# Minibinder design review: a gp6-like head-tail connector protein

The starting design was an 86-residue, three-helix minibinder against the phage gp6-like head-tail connector protein of Martelella alba.

Target: MTLVTLEQVKAHIAVEFDDDDALLTGQIAAAQNLLERLLGFAIDVTYGGEGQDDVPPALEQAALMLVAHWYANREATVIGETPRYVPFGVREIVNEFRNWSF

Starting design: SEEEERLRRAGLRVKIEVLYLLLQFMFQPPAVTTDKVENMMEKVEDLIEALENAGNPKYDKNIAQAKSILALLEEIREVVREMENQ

Structure prediction before any mutation:
Amino acid sequence: MTLVTLEQVKAHIAVEFDDDDALLTGQIAAAQNLLERLLGFAIDVTYGGEGQDDVPPALEQAALMLVAHWYANREATVIGETPRYVPFGVREIVNEFRNWSF
Amino acid sequence: SEEEERLRRAGLRVKIEVLYLLLQFMFQPPAVTTDKVENMMEKVEDLIEALENAGNPKYDKNIAQAKSILALLEEIREVVREMENQ
């Protein structure tokens, strides 16, 4: 399953044309893959299926934010995504969070 | 048991909410306020308390990990406070 739909994303970023549908679809898949790697599990194993809890809103919002960010910056390298002066860097955050299991 | 499943679900929800806040901090720093970080710290503290109240050594690692995340959030709060003061 997909975490968010193309229609949800297009509504979120206020895109009414279809020219970027393939780009957005790829970005949706990339956002879901990134979130699953950060969480350490496939989302559809735990959420959204028969007898399972609904996908948490925060996870849907995270996906929408990621796609919105990549779409807005689709023609440029995003220099500010992980500013070098952030004290704990992306790798440290990912390692800490990924090991936090239940 | 029902308590174990309840704690697992609560822990996963907190983990996901922390993840969202961390992603906002990394990709949309102006969206993160001191109040948002403090509210998240409170949720992590509540989770730690619930795990400690269960009194089961199987949660010792989860408690240690949650405390490490809490320390990370404290560091983020200080960075955000400085951003808000500029």

Helix 1 lay along a largely hydrophobic target surface that included Leu38, Leu39, Met65 and Phe97. Helix 3 covered the target's C-terminal stretch, from Phe88 to Phe102, and helix 2 contributed little.

All structures and outcomes here were computed, and no binding was measured. Each variant was compared with the parent sequence, the best design up to that point, and only improvements were carried forward. Replaced residues are always the binder's, and the residues they touch are the target's.

## L19Y and E75V

Leu19 in helix 1 rested against the target's Leu38, Leu39 and Phe97, while Glu75 in helix 3 met Phe88. The replacements were predicted to leave a poorer binder than the parent sequence. No reliable pose emerged; tyrosine may have been too large and polar for that hydrophobic patch.

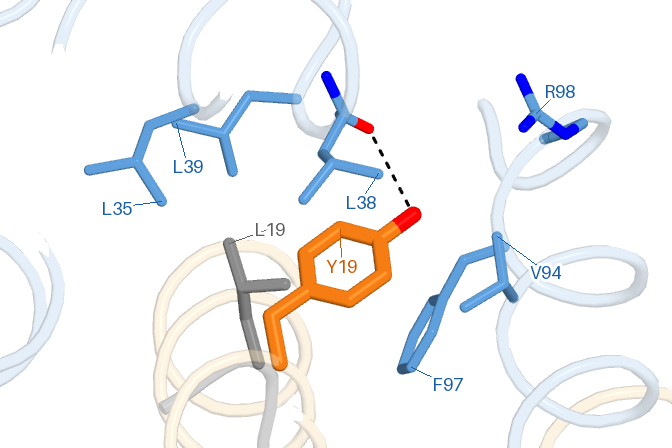
L19Y near Leu38, Leu39 and Phe97, with the old side chain gray, the new one orange and target residues blue. The close-ups each come from a single predicted structure, whose polar contacts are dashed; the text follows the consensus of the predictions, so the two can differ.

## Y20Q and N62Q

Tyr20 covered the target's Ala58, Gln61, Ala62 and Met65; Asn62 hydrogen-bonded to the Ser101 backbone and touched Phe102. The model rated this a probably worse binder and could not place it confidently. Losing the broad ring or lengthening the hydrogen-bonding side chain could each have been responsible.

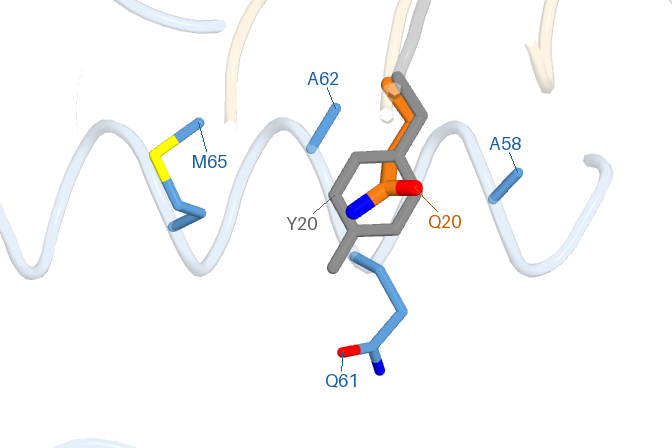
Y20Q beside target Ala58, Gln61, Ala62 and Met65.

## A66L and L72F

In helix 3, Ala66 touched the target's Trp100 and Leu72 touched Ile93. Together the replacements strengthened predicted binding and were carried forward. Leu66 stayed against Trp100, while Phe72 reached Gly89 and Val90 as well as Ile93. The larger hydrophobic side chains probably filled spare room.

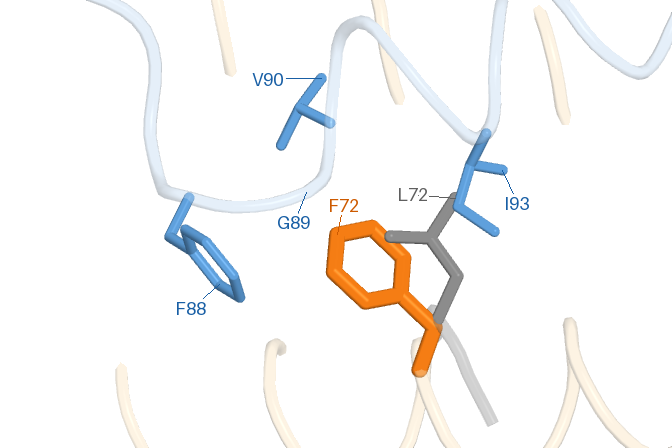
L72F with target Phe88, Gly89, Val90 and Ile93.

## R9Y, L47I and L66A

Arg9 formed a salt bridge with the target's Asp53, Leu47 in helix 2 grazed Phe102, and Leu66 lay against Trp100. In silico, affinity fell sharply, and the pose became uncertain. Removing both a charge pair and the newly added bulk at position 66 was a plausible cause.

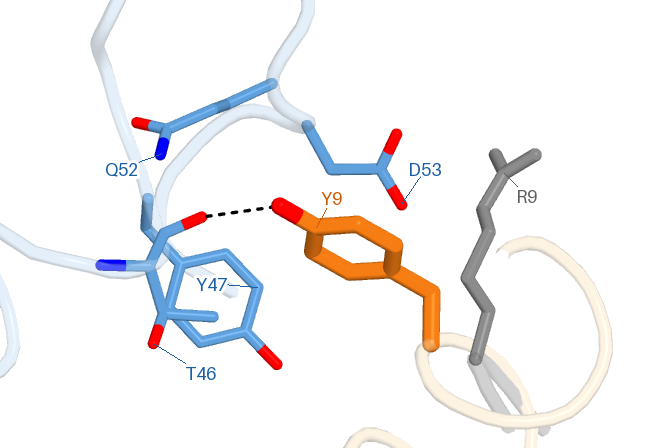
R9Y near target Tyr47 and Asp53.

## K15M and Q28D

Lys15 touched the target's Leu39, Phe97 and Trp100 and hydrogen-bonded to their backbones; Gln28, in a loop, met Met65. These replacements reduced predicted affinity. Met15 stayed against Phe97 and Trp100 but could not form those bonds, and Asp28 had no stable partner. Either loss might have mattered.

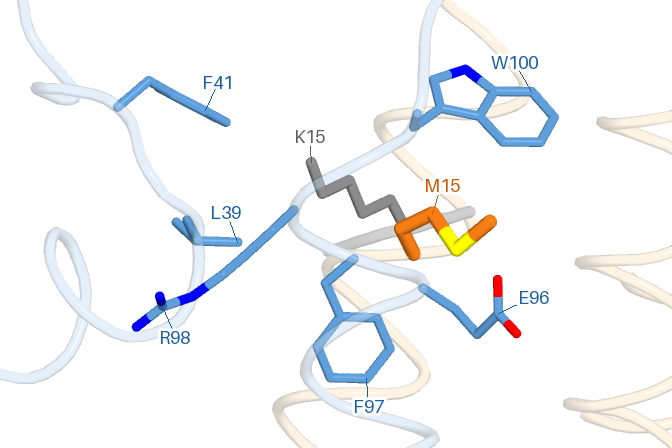
K15M among target Leu39, Phe97 and Trp100.

## E4S and K15M

Glu4, early in helix 1, had no lasting contact, and Lys15 still held its bonds to the target backbone. This pair was predicted to make a much poorer binder, with no trustworthy pose. Those bonds may have been hard to spare in this background.

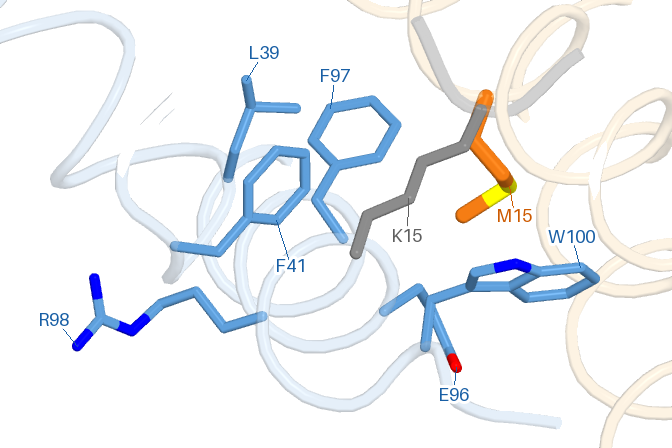
K15M beside target Leu39, Phe41, Phe97 and Trp100.

## E4S, K15M, V18G and I76L

The same pair was joined by replacements at Val18, which touched the target's Phe97, and Ile76, which had no steady partner. The model judged this a probably better binder, and it became the parent sequence.

Met15 lay against Phe97 and Trp100, Gly18 only brushed Phe97, Ser4 grazed Phe102, and Leu76 remained free. Elsewhere, binder Leu7 reached Phe102, Leu12 reached Trp100, and Arg8 gained a backbone hydrogen bond to Trp100. Since E4S and K15M alone had fared badly, V18G, I76L or both made the difference. Removing valine perhaps let helix 1 settle differently against the aromatic residues.

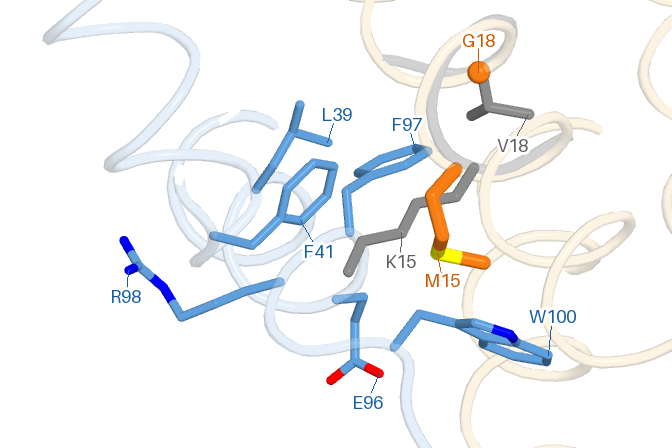
K15M and V18G near target Phe97 and Trp100.

## G18W, M26L and K61Q

Gly18 brushed the target's Phe97, Met26 touched Val90, and Lys61 grazed Ser101. The replacements greatly weakened predicted binding and left the pose unresolved. Tryptophan probably needed far more room than position 18 offered.

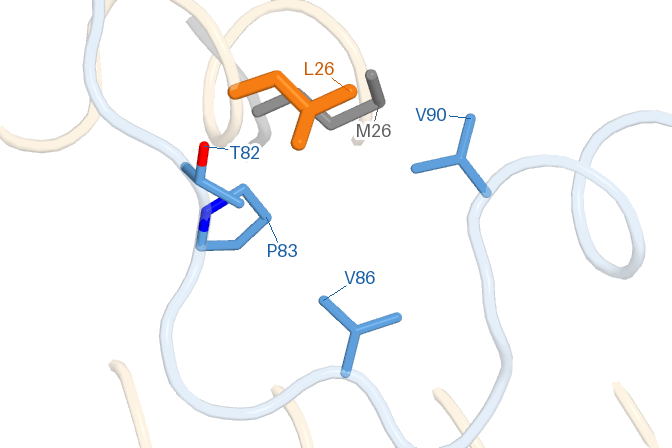
M26L near target Pro83, Val86 and Val90.

## R8M, G11F and L22A

Arg8 engaged the target's Trp100 and Phe102, Gly11 skimmed Trp100, and Leu22 nestled against Ile93, Val94 and Phe97. Computed affinity dropped steeply, with no dependable pose. Phe11 may have crowded Trp100, while Ala22 may have left a cavity.

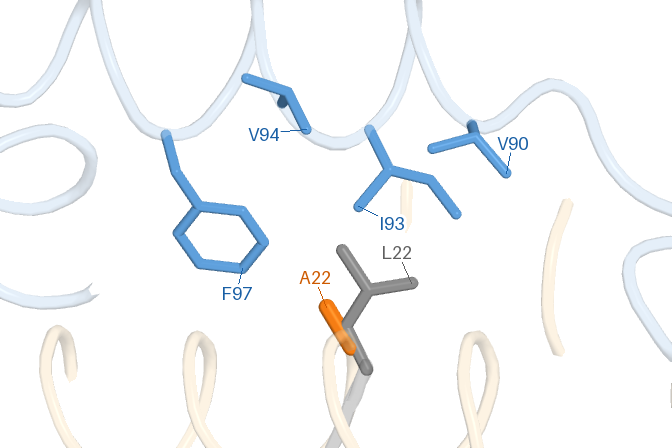
L22A facing target Ile93, Val94 and Phe97.

## E45R, K58N and E75K

Glu45 in helix 2, and Lys58 and Glu75 in helix 3, had no persistent target contacts. The replacements enhanced predicted affinity and were kept. Asn58 just reached Phe102, while Arg45 and Lys75 stayed unengaged, so the contacts did not explain the gain. The more positive charge might have suited this net-acidic target.

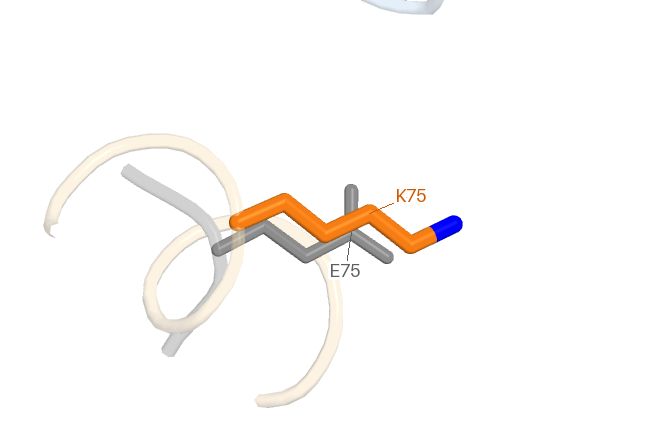
E75K, with no target residue close enough to draw.

## Q24K and F27W

At the end of helix 1, Gln24 touched the target's Met65, and Phe27 sat among Met65, Leu66, His69, Thr82 and Pro83. The variant was predicted to be a far poorer binder. Both new residues kept those partners, and binder Met26 even gained backbone hydrogen bonds to Arg84 and Tyr85, although Phe72 lost Val90. The contacts offered no clear reason for so large a decline.

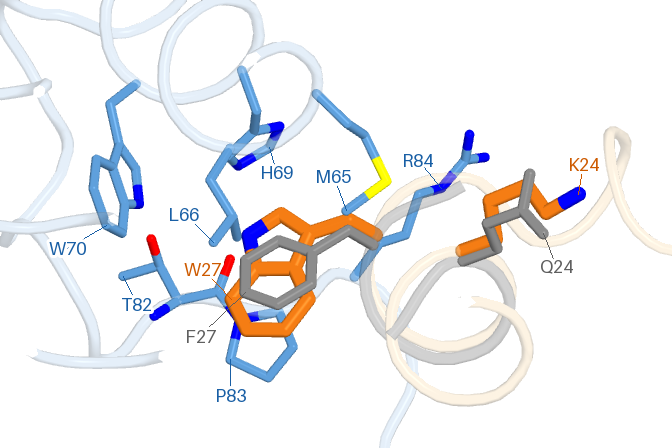
F27W and Q24K near target Met65, Leu66, His69 and Pro83.

## G18A, L22F, F27H and L66E

Gly18 and Leu22 faced the target's Phe97, Phe27 occupied the site by Met65 and His69, and Leu66 met Trp100. The model marked this as probably a much worse binder and found no convincing pose. Likely liabilities were crowding near Phe97 and polar groups at formerly hydrophobic contacts.

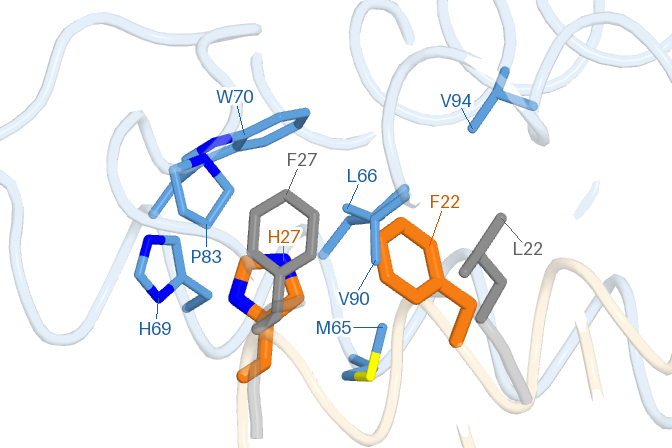
F27H and L22F overlaid on the earlier pose, near target Met65, His69 and Val94.

## L23A, Q24I, M26G and L66M

Leu23 touched the target's Leu38, Gln24 met Met65, Met26 lay against Pro83 and Val90, and Leu66 against Trp100. Predicted binding weakened severely, and placement was uncertain. Truncating Leu23 and Met26 probably stripped away packing, and glycine may have loosened the helix.

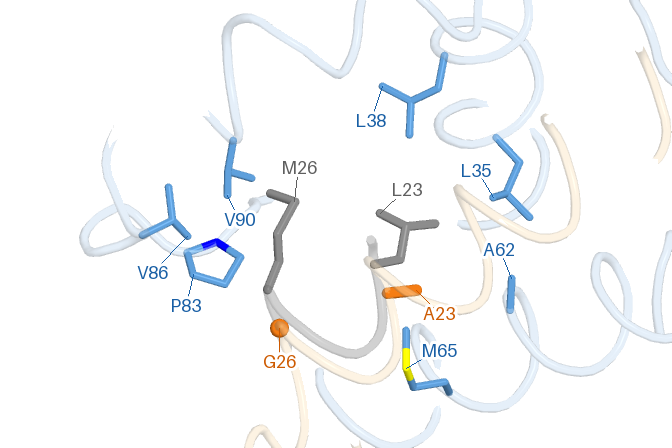
M26G and L23A overlaid on the earlier pose, near target Leu38, Pro83 and Val90.

## S4L and L22I

Ser4 only grazed the target's Phe102, while Leu22 contacted Ile93, Val94 and Phe97. In silico, the pair raised affinity, and both were carried forward. Leu4 now rested properly against Phe102, and Ile22 kept Ile93 and Phe97 but gave up Val94. Better cover of the terminal ring seemed the likelier benefit, though neither replacement was tested alone.

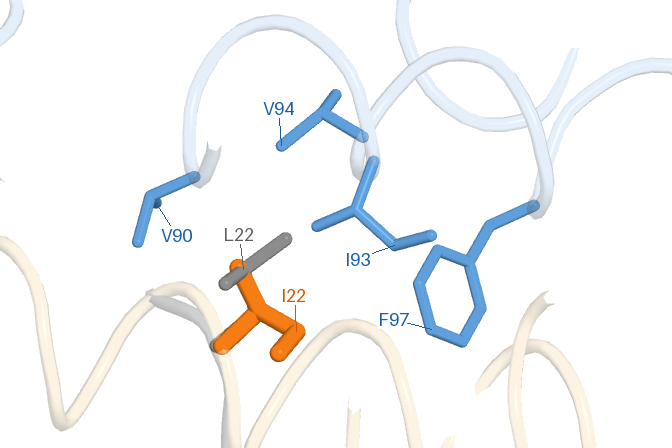
L22I facing target Ile93, Val94 and Phe97.

## E17Y and I69F

Glu17 lightly touched the target's Ala58, and Ile69 sat against Glu96 and Phe97. The replacements markedly reduced predicted affinity, leaving no credible pose. A rigid ring at position 69 may have pushed helix 3 away from the target.

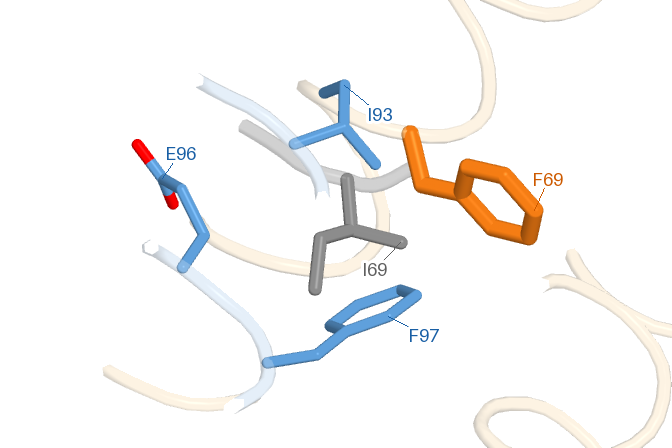
I69F beside target Ile93, Glu96 and Phe97.

## R13K, M15E, Y59R and F72Y

Arg13 skirted the target's Tyr47, Asp53, Asp54 and Pro56. Met15 lay against Phe97 and Trp100, Tyr59 against Phe102, and Phe72 against Phe88, Val90 and Ile93. A much poorer binder was predicted, without a settled pose. Glu15 would probably have buried a charge against aromatic rings, and Arg59 and Tyr72 added further polarity.

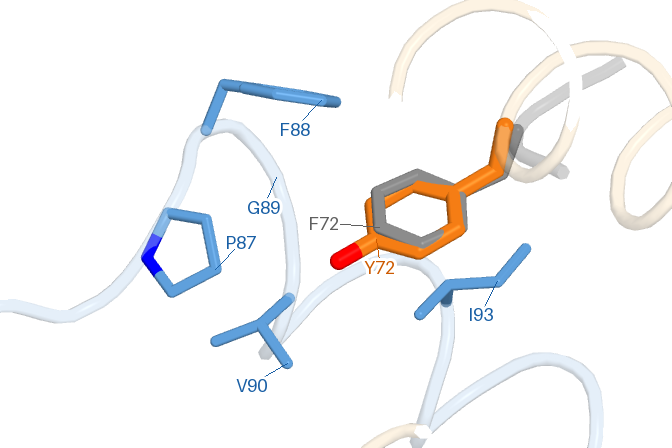
F72Y near target Phe88, Val90 and Ile93.

## E17L, F25Y and L66V

Glu17 brushed the target's Ala58, Phe25 touched Pro87 and Val90, and Leu66 met Trp100. The model indicated a probably far worse binder. Leu17 and Val66 kept the same partners, but Tyr25 lost Val90 and binder Ile16 lost Leu39. Thinner hydrophobic packing may have contributed, although these changes looked modest for such a drop.

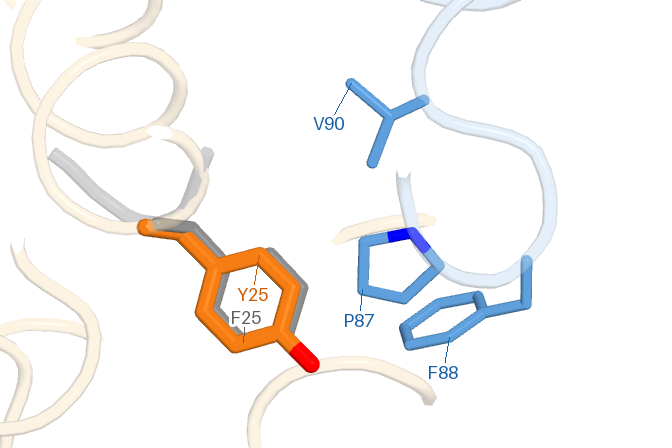
F25Y beside target Pro87, Phe88 and Val90.

## L4I, Y20F and F72W

Leu4 covered the target's Phe102, Tyr20 spanned Ala58 to Met65, and Phe72 met Phe88, Val90 and Ile93. Modelled binding became much weaker. Trp72 added a hydrogen bond to the Phe88 backbone, but Ile4 hardly reached Phe102 and Phe20 lost Met65. Binder Arg8 and Leu12 also lost their hold on Trp100, and Ile16 left Leu39, suggesting that helix 1 had shifted.

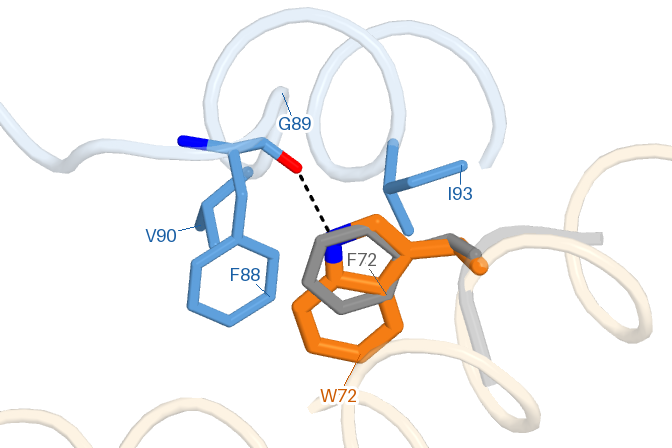
F72W with target Phe88, Val90 and Ile93.

## F27L, Y59A and L66K

Phe27 reached from the target's Met65 to Pro83, Tyr59 touched Phe102, and Leu66 touched Trp100. Computed affinity fell heavily. Leu27 no longer reached Thr82 or Pro83, Ala59 and Lys66 made no stable contact, and binder Leu4 and Leu7 came away from Phe102. The grip on the target's tail had apparently loosened.

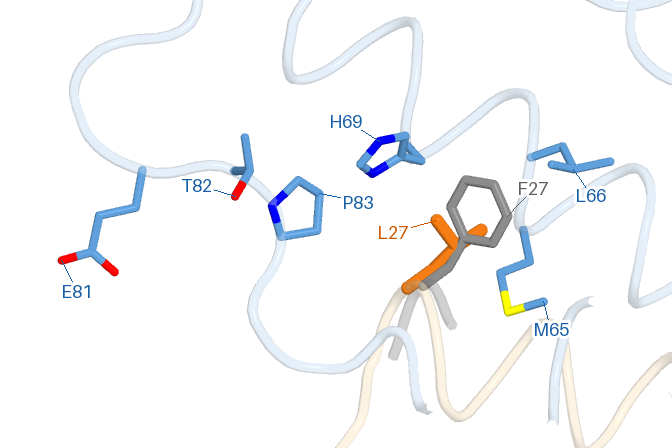
F27L near target Met65, His69, Thr82 and Pro83.

## The final design

The best design was the variant that introduced S4L and L22I. Relative to the start, it carried E4L, K15M, V18G, L22I, E45R, K58N, A66L, L72F, E75K and I76L. It was predicted to bind far better, with a confidently modelled interface.

Final design: SEELERLRRAGLRVMIEGLYLILQFMFQPPAVTTDKVENMMEKVRDLIEALENAGNPNYDKNIAQLKSILAFLEKLREVVREMENQ

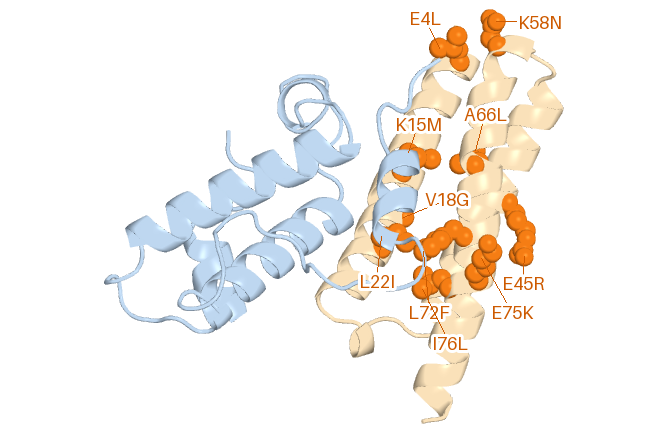
The final complex, with the target pale blue, the binder pale orange and changed side chains as orange spheres.

## What the target wants

Every variant combined replacements, so preferences at single positions remained inferences. The predictions favored hydrophobic cover of the target's aromatic tail: binder Leu4, Leu7 and Tyr59 on Phe102, Leu12, Met15 and Leu66 on Trp100, and Leu19, Ile22 and Ile69 on Phe97. Met15 was favored only alongside Gly18 and Leu76.

Elsewhere, they favored medium aliphatic side chains at binder positions 16, 23 and 26, tyrosine at 20, and phenylalanine at 25, 27 and 72. The polar anchors retained were Arg9 to the target's Asp53, Asn62 to the Ser101 backbone, and the backbone bond between Arg8 and Trp100.

The predictions disfavored variants that put bulk at positions 11, 18 or 69, charge at 66, glutamate at 15, or tiny residues at 22, 23 or 26. Tryptophan at 27 or 72 also fared poorly, even when new hydrogen bonds appeared.